Biochemist: The target is a STAS/SEC14 domain-containing protein from Pseudomonadaceae, and the binder is a 68-residue minibinder. Here are the two starting sequences.

Target sequence: MFHVTRIGDKRIDVDFSGKLDSNEMRFALDELMRKSEGITHGQMLFRVGDFDMPTLGAVGVELSRIPQMFRFMRRFDRCAVVCAKEWVRKASEIEGALIPGLTVRAFDQHQSTEAHDWLEGAL

Starting binder sequence: GPLSGMSPEEMYEEAMELMEELIEKLEEAEEEEDGDEPSEETEKVYEDAFYERHEILLMFAEIAEEAQ

Co-folded model of the target and the binder:
């Protein structure tokens, strides 16, 4: 499951869990782009639940979108990642540091309030 | 950097080539799977893709910084 919710003019919330195939990954990334139209200096909350490795085809879809995603993420100043798994939190901060103008910060499943406060503090 | 010898345009082309080559490897590996569970060879493909994807990300990050 990959669900995108737009909350006002500057905020996107994403809920991710389960296993994505090629079609689901394509739909997920297209929805993220579509629902983020017009956002500048936005905030993103990315909630990661229980998930499995995507299919090889889905990995290929994500790879093909990397150039577009670098341009897309410039819409956002902050991205909070909420996940129970430490390796996801570390990977998110490491890869997020590669995007100019974006600050990515990871929180565990018990720090959801801190994540919301951190995003709202940027507004 | 200067010792890489690449302009941003050359680096973009190289990153796109590496990305396309990786995508082709993934498509071939998926076509060779006969069941629902990944083989040991397929798990190696996932592992290699993880590291190659990171290198591609680093290239696009450098391109993005130079475009600033």
């Amino acid at each position: 499951m990959f669900h995108v919710t737009r909350i006002g003019d500057k905020r996107i919330d994403v809920d991710f869990s389960g296993k994505l195939d090629s079609n689901e990954m394509r739909f997920a990334l297209d929805e993220l782009m579509r629902k983020s139209e017009g956002i500048t200096h936005g905030q993103m909350l990315f909630r990661v639940g229980d998930f499995d490795m995507p299919t090889l085809g889905a990995v290929g879809v994500e790879l093909s979108r990397i150039p577009q995603m670098f341009r897309f993420m410039r819409r956002f100043d902050r991205c909070a990642v909420v996940c129970a798994k430490e390796w996801v939190r570390k990977a998110s901060e490491i890869e997020g540091a590669l995007i100019p103008g974006l600050t990515v910060r990871a929180f565990d499943q018990h720090q959801s309030t801190e994540a919301h406060d951190w995003l709202e503090g940027a507004l | 950097g200067p010792l890489s010898g690449m302009s941003p345009e050359e680096m973009y082309e190289e990153a796109m080539e590496l990305m396309e080559e990786l995508i082709e490897k993934l498509e071939e590996a998926e076509e060779e799977e006969d069941g629902d569970e990944p083989s040991e060879e397929t798990e190696k493909v996932y592992e290699d893709a993880f590291y190659e994807r990171h290198e591609i990300l680093l290239m696009f990050a450098e391109i993005a910084e130079e475009a600033q």

How does the starting design sit?

Structural biologist: Every structure and every binding outcome we discuss is computed, not measured, so real binding remains an open question. In the modelled complex, two binder helices lie on a mostly greasy patch of the target. On the binder's first helix, Met19, Leu22 and Ile23 meet the target around Leu63, Leu26 meets target Val59, and Glu30 reaches target Leu56 and Gly57. On its second helix, Tyr46 sits by target Met53 and Leu56, Arg53 pairs with target Glu62 and Glu95, and Leu57, Leu58, Phe60 and Ala61 cover target Ile66, Phe70 and Leu98. Binder Ala64 and Gln68 lie against target Pro100.

Biochemist: The first step puts alanine in place of Leu26 and histidine in place of Glu30. What do the old residues do?

Structural biologist: Binder Leu26 rests on target Val59. Binder Glu30 lies against target Leu56, and its side chain hydrogen-bonds to the backbone of target Gly57. The double mutant is predicted to bind far worse, so the starting design remains the current lead. No reliable pose emerges, so there are no new contacts to read. Alanine probably leaves too little side chain to cover Val59, though histidine may share the blame.

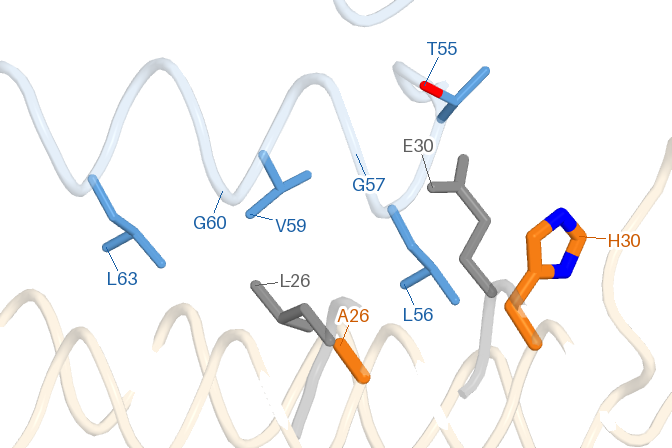
Close-up of alanine in place of binder Leu26 and histidine in place of Glu30, near target Leu56, Gly57 and Val59, with the old side chains gray, the new ones orange and the target blue. In every panel, a dashed line is a polar contact in that particular model; the text counts only contacts that most of the models share.

Biochemist: Next, alanine replaces Leu22, again with histidine in place of Glu30.

Structural biologist: Binder Leu22 covers target Leu63, and Glu30 has the contacts just described. This pair, too, is predicted to bind far worse, and neither mutation is kept. The binder's placement is not dependable here. Trimming Leu22 likely strips greasy surface from Leu63, but the pair can't be separated.

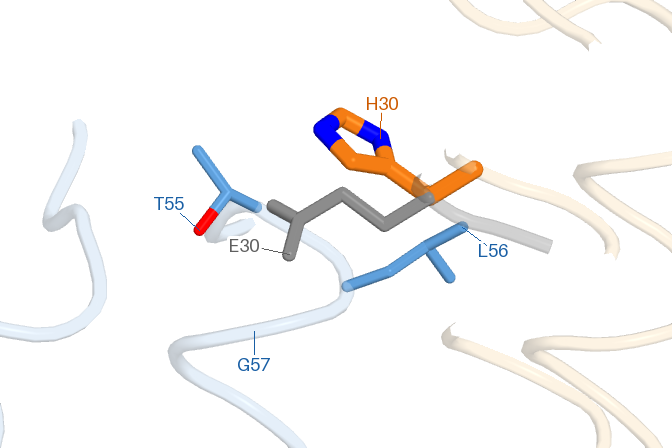
Close-up of histidine in place of binder Glu30, beside target Thr55, Leu56 and Gly57.

Biochemist: What about a gentler partner: valine in place of Ile23, with histidine in place of Glu30?

Structural biologist: Binder Ile23 nestles against target Gly60, Leu63 and Ser64. Even with so small a trim there, the design is predicted to bind far worse, and the current lead stands. Its pose can't be trusted either. Histidine at 30 is common to three steps now and lacks glutamate's full negative charge, which makes it a suspect, though it is never tested alone.

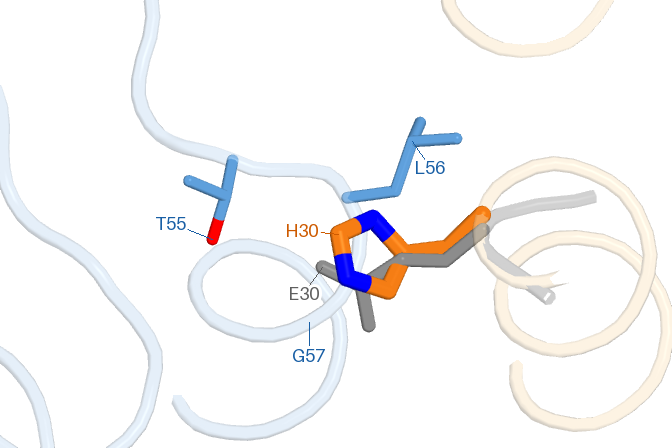
Close-up of histidine in place of binder Glu30, with target Thr55, Leu56 and Gly57 drawn.

Biochemist: The following step has glycine in place of Leu26 and glutamine in place of Glu30. Glutamine is close to glutamate in size.

Structural biologist: It is, but uncharged. The old pair covers target Val59 and Leu56 and bonds to the backbone of target Gly57. The prediction is again far worse binding, with no believable interface, and the lead is unchanged. Glycine has no side chain to offer Val59, which is a likely part of the problem; glutamine's share is unknown.

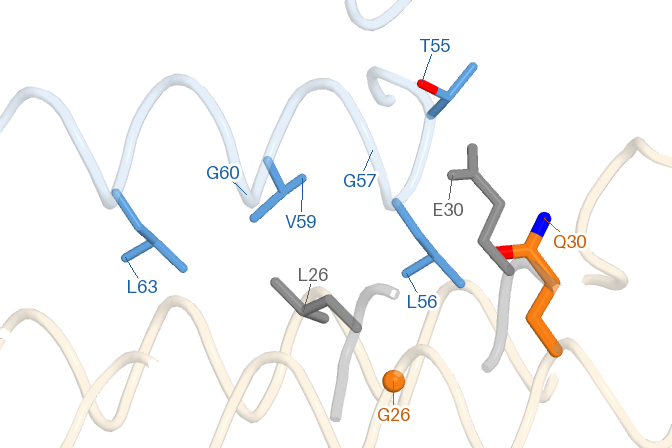
Close-up of glycine in place of binder Leu26 and glutamine in place of Glu30, near target Leu56, Gly57 and Val59.

Biochemist: Now phenylalanine in place of Ile23, and methionine in place of Tyr46.

Structural biologist: Ile23 touches target Gly60, Leu63 and Ser64. Tyr46 lies against target Met53 and Leu56, and its side chain hydrogen-bonds to the backbone of target Pro54 and Leu56. The variant is predicted to bind far worse and is dropped. Nothing firm can be said about its contacts. Methionine can't replace tyrosine's hydroxyl, so those hydrogen bonds are probably lost, while phenylalanine may be too bulky beside Gly60.

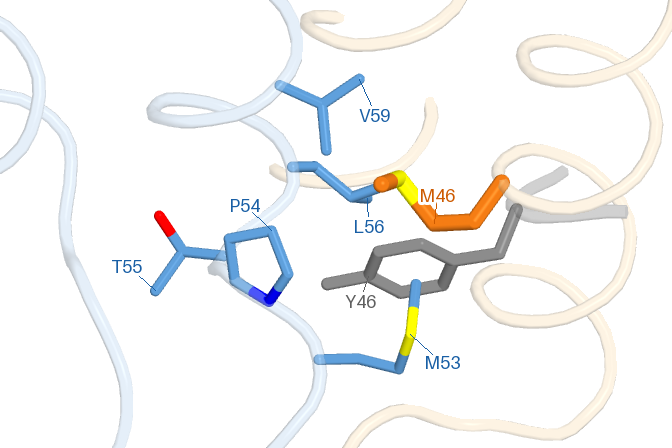
Close-up of methionine in place of binder Tyr46, near target Met53, Pro54 and Leu56.

Biochemist: Then methionine in place of Phe60 and phenylalanine in place of Ala61, which shifts the aromatic ring by one position.

Structural biologist: Phe60 covers target Ile66, Pro67 and Phe70, while little Ala61 fits against target Phe70 and Leu98. Moving the ring is predicted to make binding far worse, and the current lead holds. The model finds no convincing arrangement. A large ring where alanine sat close to the target likely clashes, but losing the ring at 60 could matter as much.

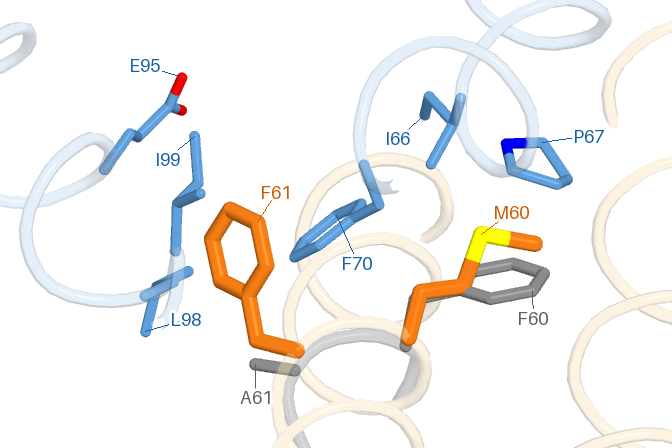
Close-up of methionine in place of binder Phe60 and phenylalanine in place of Ala61, near target Ile66, Phe70 and Leu98.

Biochemist: Next come valine in place of Thr42 and leucine in place of Phe60.

Structural biologist: Thr42 only grazes target Leu56; Phe60 has the broad contact with target Ile66, Pro67 and Phe70. This design is predicted to bind far worse, and both mutations are discarded. It yields no pose worth interpreting. Since Thr42 contributes so little, the missing aromatic ring at 60 is the likelier cause, without being proven.

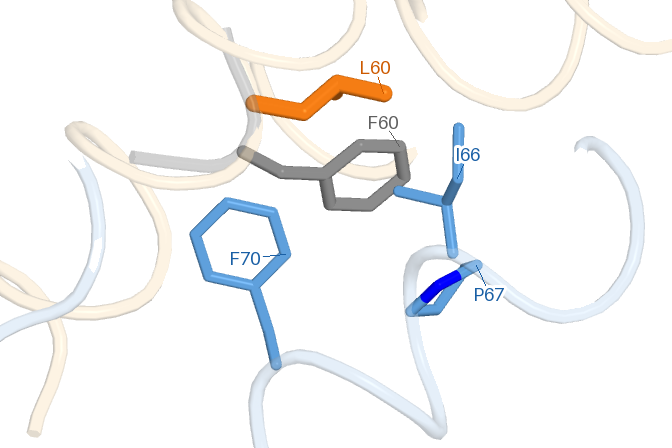
Close-up of leucine in place of binder Phe60, facing target Ile66, Pro67 and Phe70.

Biochemist: How about valine in place of Leu22 and proline in place of Leu58?

Structural biologist: Leu22 sits on target Leu63, and Leu58 on target Leu98. The pair is predicted to bind far worse, so the lead stays put. The contacts can't be resolved with confidence. Proline fits poorly inside a helix, and residue 58 is in one, so it probably does harm; valine's effect is hidden behind it.

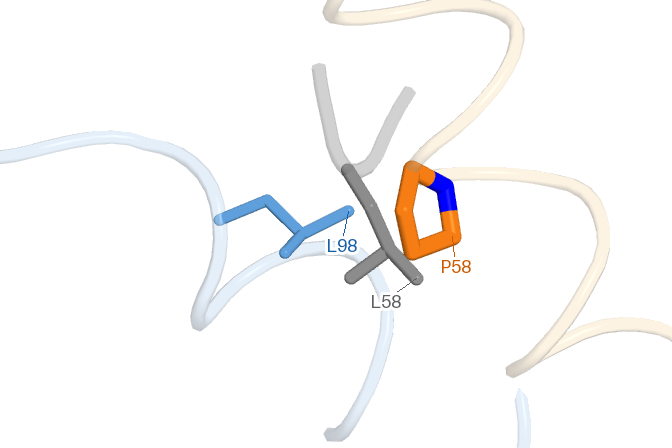
Close-up of proline in place of binder Leu58, with target Leu98 drawn.

Biochemist: The next step is lysine in place of Arg53 and serine in place of Ala61.

Structural biologist: Arg53 forms salt bridges with target Glu62 and Glu95 and touches target Leu63. Ala61 lies against target Phe70 and Leu98. This design is predicted to bind better and becomes the current lead, carrying both mutations. Lys53 keeps both salt bridges and the Leu63 contact. Ser61 keeps its neighbors and adds a side-chain hydrogen bond to the backbone of target Leu98. That bond is the visible gain and may explain the result, although the two changes arrive together.

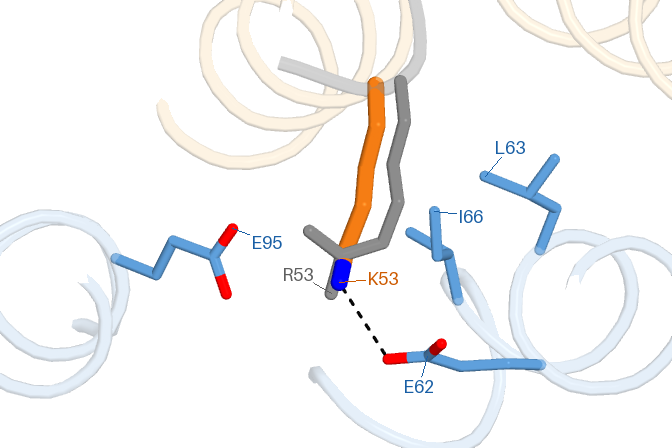
Close-up of lysine in place of binder Arg53, near target Glu62, Leu63 and Glu95.

Biochemist: On that lead, phenylalanine replaces Met16 and serine replaces Leu58.

Structural biologist: Met16 just brushes target Pro67, and Leu58 covers target Leu98. The outcome is predicted to be far worse binding, and the lead with Lys53 and Ser61 is retained. No dependable contacts replace the old ones. Serine is small and polar, so it probably covers Leu98 poorly, but phenylalanine at 16 can't be excluded.

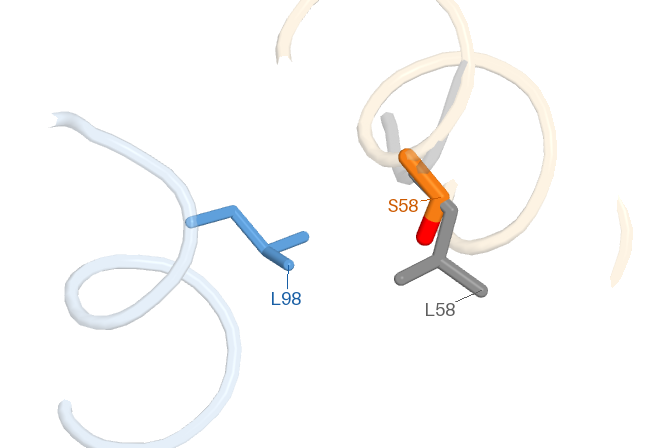
Close-up of serine in place of binder Leu58, beside target Leu98.

Biochemist: Now two large aromatics: tryptophan in place of Leu22 and tyrosine in place of Ser61.

Structural biologist: Leu22 meets target Leu63. Ser61 touches target Phe70 and Leu98 and hydrogen-bonds to the backbone of Leu98. With both swaps, the binder is predicted to bind far worse, and Leu22 and Ser61 stay. The modelled placement is unreliable. Excess bulk is the likely trouble, at one site or both.

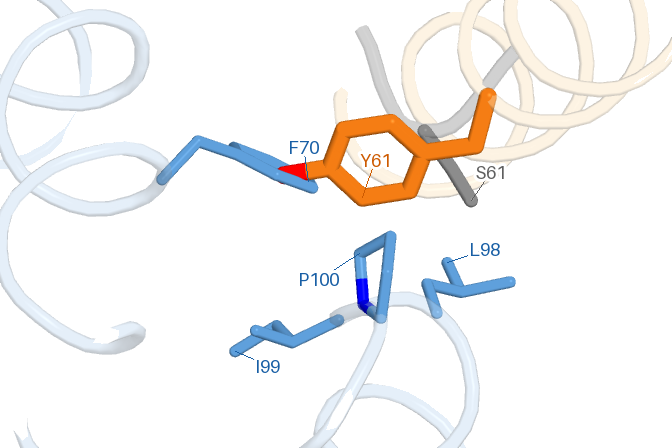
Close-up of tyrosine in place of binder Ser61, near target Phe70, Leu98 and Pro100.

Biochemist: Moving to the loop between the helices: leucine in place of Glu33 and glutamic acid in place of Gly35.

Structural biologist: Glu33 merely skims target Leu56, and Gly35 has no lasting contact with the target. The new design is predicted to bind better and takes over as the current lead, with both mutations carried forward. Glu35 now lies against target Thr55 and Leu56, and its side chain hydrogen-bonds to the backbone of Leu56. Leu33 has no steady contact. Binder Val45 gains contact with target Leu56, while the backbone of binder Ala64 loses a hydrogen bond to target Arg74. Glu35's new contacts probably help most, though Leu33 isn't tested separately.

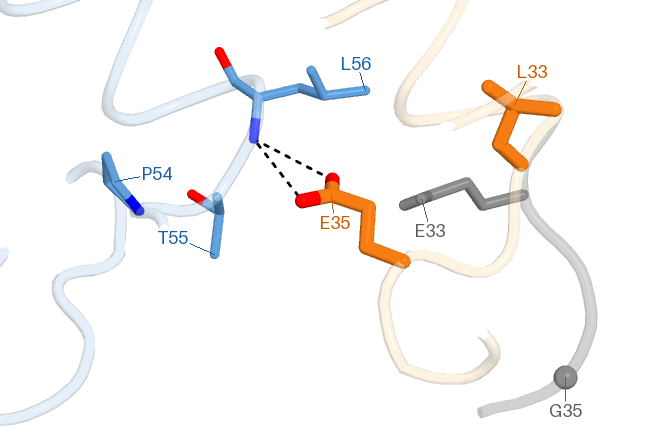
Close-up of leucine in place of binder Glu33 and glutamic acid in place of Gly35, near target Pro54, Thr55 and Leu56.

Biochemist: Next, alanine in place of Tyr12 and leucine in place of Lys53.

Structural biologist: Tyr12 has no steady contact with the target, whereas Lys53 pairs with target Glu62 and Glu95 and touches Leu63. The variant is predicted to bind far worse, and the lead is unchanged. There is no sound pose to compare. Leucine can't answer the two negative charges, which is the likelier fault given how little Tyr12 does at the interface.

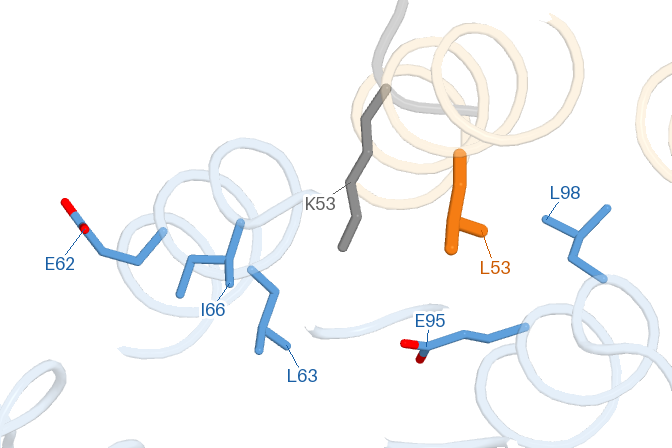
Close-up of leucine in place of binder Lys53, near target Glu62, Leu63 and Glu95.

Biochemist: Back on the first helix, valine replaces Leu26 and lysine replaces Glu30.

Structural biologist: Leu26 covers target Val59; Glu30 touches target Leu56 and bonds to the backbone of Gly57. This combination is predicted to bind far worse and goes no further. Its interface is undefined. Lysine reverses the charge at 30 and valine is shorter than leucine, so either could be responsible.

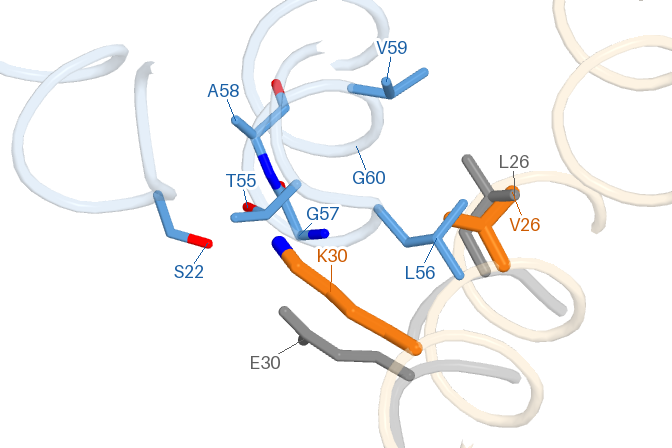
Close-up of valine in place of binder Leu26 and lysine in place of Glu30, near target Leu56, Gly57 and Val59.

Biochemist: And isoleucine in place of Leu22, with glutamine in place of Leu26?

Structural biologist: Those leucines sit on target Leu63 and Val59, respectively. The prediction is far worse binding, so both leucines remain in the lead. The new side chains have no contacts we can rely on. A polar glutamine facing Val59 is probably unfavorable; isoleucine is a subtler change whose effect stays unclear.

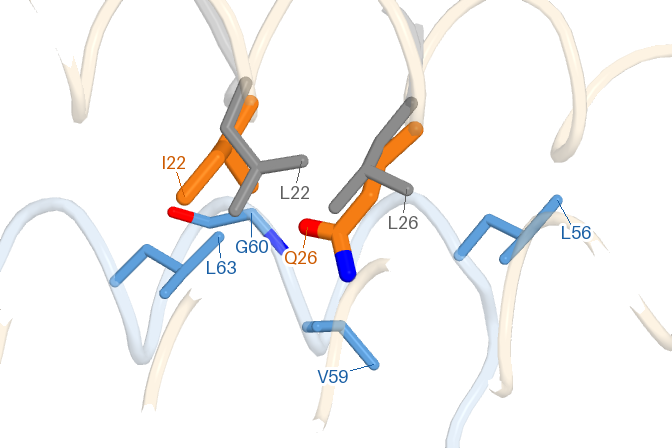
Close-up of isoleucine in place of binder Leu22 and glutamine in place of Leu26, near target Val59, Gly60 and Leu63.

Biochemist: Next up are phenylalanine in place of Glu30 and valine in place of Leu57.

Structural biologist: Glu30 has its usual contacts with target Leu56 and Gly57. Leu57 touches target Ile66, Phe70, Glu95 and Leu98. Together the mutations are predicted to weaken binding severely, leaving it far worse than the lead, which stays. No credible docking results. Phenylalanine can't make glutamate's side-chain hydrogen bond, and valine offers less surface, so both are plausible culprits.

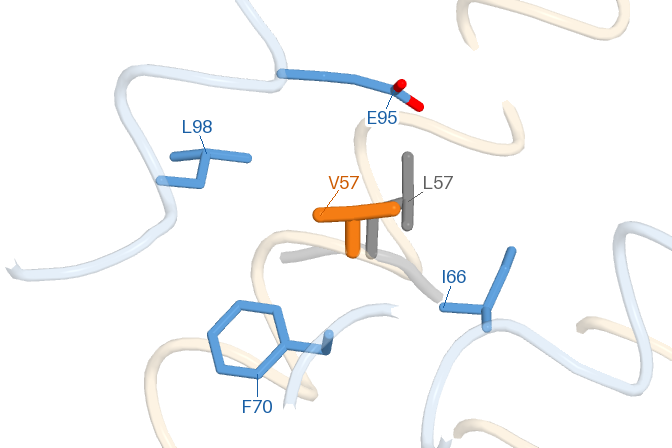
Close-up of valine in place of binder Leu57, near target Ile66, Phe70, Glu95 and Leu98.

Biochemist: Now isoleucine twice, in place of Glu35 and in place of Phe60.

Structural biologist: Glu35 touches target Thr55 and Leu56 and bonds to the backbone of Leu56, while Phe60 covers target Ile66, Pro67 and Phe70. The double mutant is predicted to bind far worse, and the lead keeps both old residues. The model is too unsure to show what replaces them. Isoleucine can't form Glu35's hydrogen bond and has no aromatic ring for site 60; either loss may count.

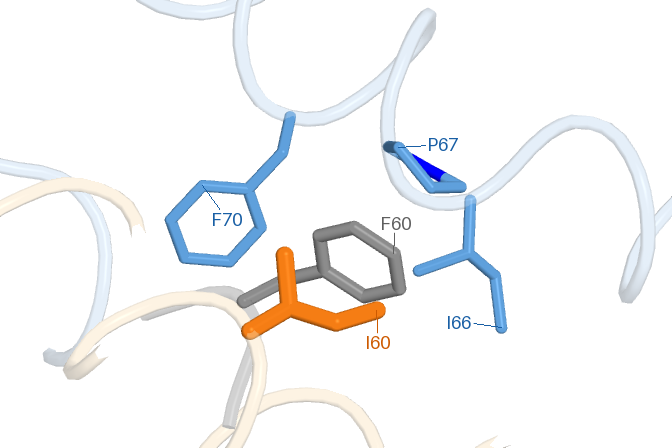
Close-up of isoleucine in place of binder Phe60, near target Ile66, Pro67 and Phe70.

Biochemist: Then valine in place of Phe60 and tyrosine in place of Ala64.

Structural biologist: Phe60's contacts are as before, and Ala64 sits against target Pro100. Again the design is predicted to bind far worse, and it is set aside. No contacts can be assigned. Valine is much smaller than phenylalanine and tyrosine much larger than alanine, so size is probably wrong at one position at least.

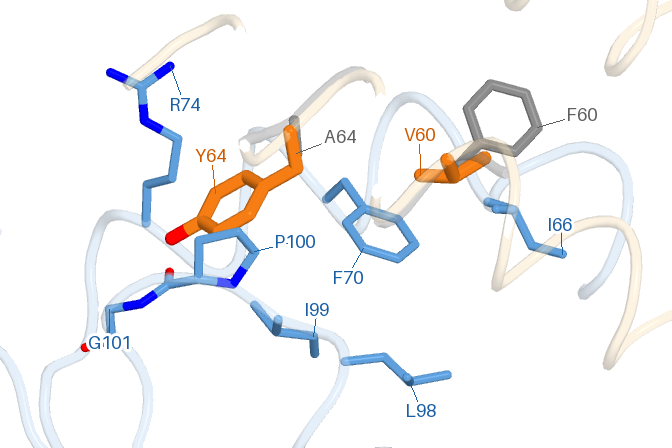
Close-up of valine in place of binder Phe60 and tyrosine in place of Ala64, near target Ile66, Phe70 and Pro100.

Biochemist: The next pair is leucine in place of Thr42 and glutamine in place of Leu58.

Structural biologist: In the current lead, Thr42 makes no steady contact, and Leu58 covers target Leu98. This design is predicted to bind better and becomes the current lead, keeping both mutations. Leu42 now rests on target Leu56, and Gln58 still touches Leu98. There are costs: Met19 loses target Pro67, Ile23 loses Gly60, and Glu30 loses its hydrogen bond to the Gly57 backbone. Leu42's added greasy contact may outweigh them, but Gln58's part can't be isolated.

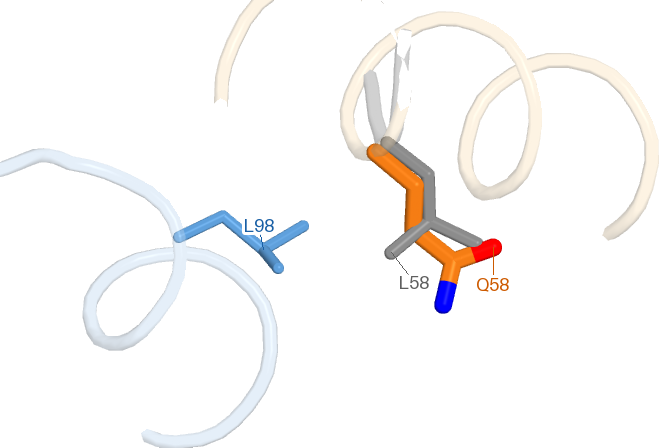
Close-up of glutamine in place of binder Leu58, beside target Leu98.

Biochemist: Does that finish the series?

Structural biologist: Yes, and this last lead is the best overall, predicted to bind far better than the starting design. It carries Leu33, Glu35, Leu42, Lys53, Gln58 and Ser61.

Final binder sequence: GPLSGMSPEEMYEEAMELMEELIEKLEEAEEELDEDEPSEELEKVYEDAFYEKHEILQMFSEIAEEAQ

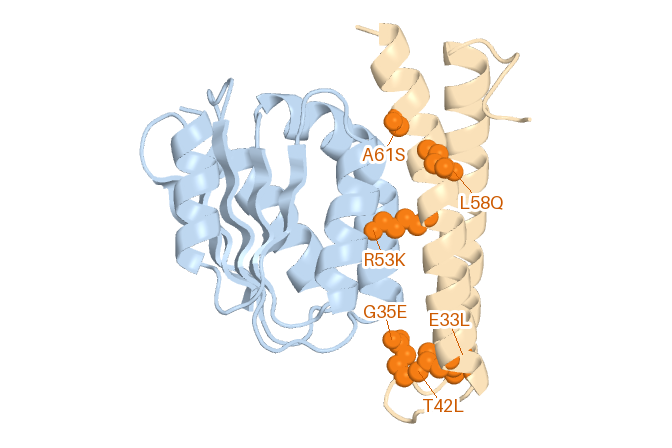
The whole final complex, with the target pale blue, the binder pale orange, and the side chains that differ from the start shown as orange spheres.

Biochemist: So what does this target want from a binder?

Structural biologist: The predictions favor a greasy first helix: leucine at 22 and 26 and isoleucine at 23, facing target Leu63 and Val59. Every replacement tried there fares far worse, though always alongside a second mutation. Glutamate at 30 is also worth keeping, with the same caution, since its hydrogen bond is gone in the final model while its contact with target Leu56 remains.

Around target Leu56, they favor leucine at 42, tyrosine at 46 and glutamate at 35, whose side chain bonds to the Leu56 backbone. On the second helix, they favor a positive charge at 53 to face target Glu62 and Glu95; arginine and lysine both make those salt bridges. Leucine at 57 and phenylalanine at 60 cover target Ile66 and Phe70, and none of the four aliphatic substitutes for Phe60 appears in a successful design.

Near target Leu98 and Pro100, small residues look best: serine at 61, alanine at 64. Position 58 accepts leucine or glutamine, while the designs with serine or proline there fail.

What to avoid, then, is large aromatics at 61 and probably 64, an uncharged residue at 53, and trimmed or polar side chains on the greasy face of the first helix. Because the mutations come in pairs, these are leanings for each position, not isolated effects.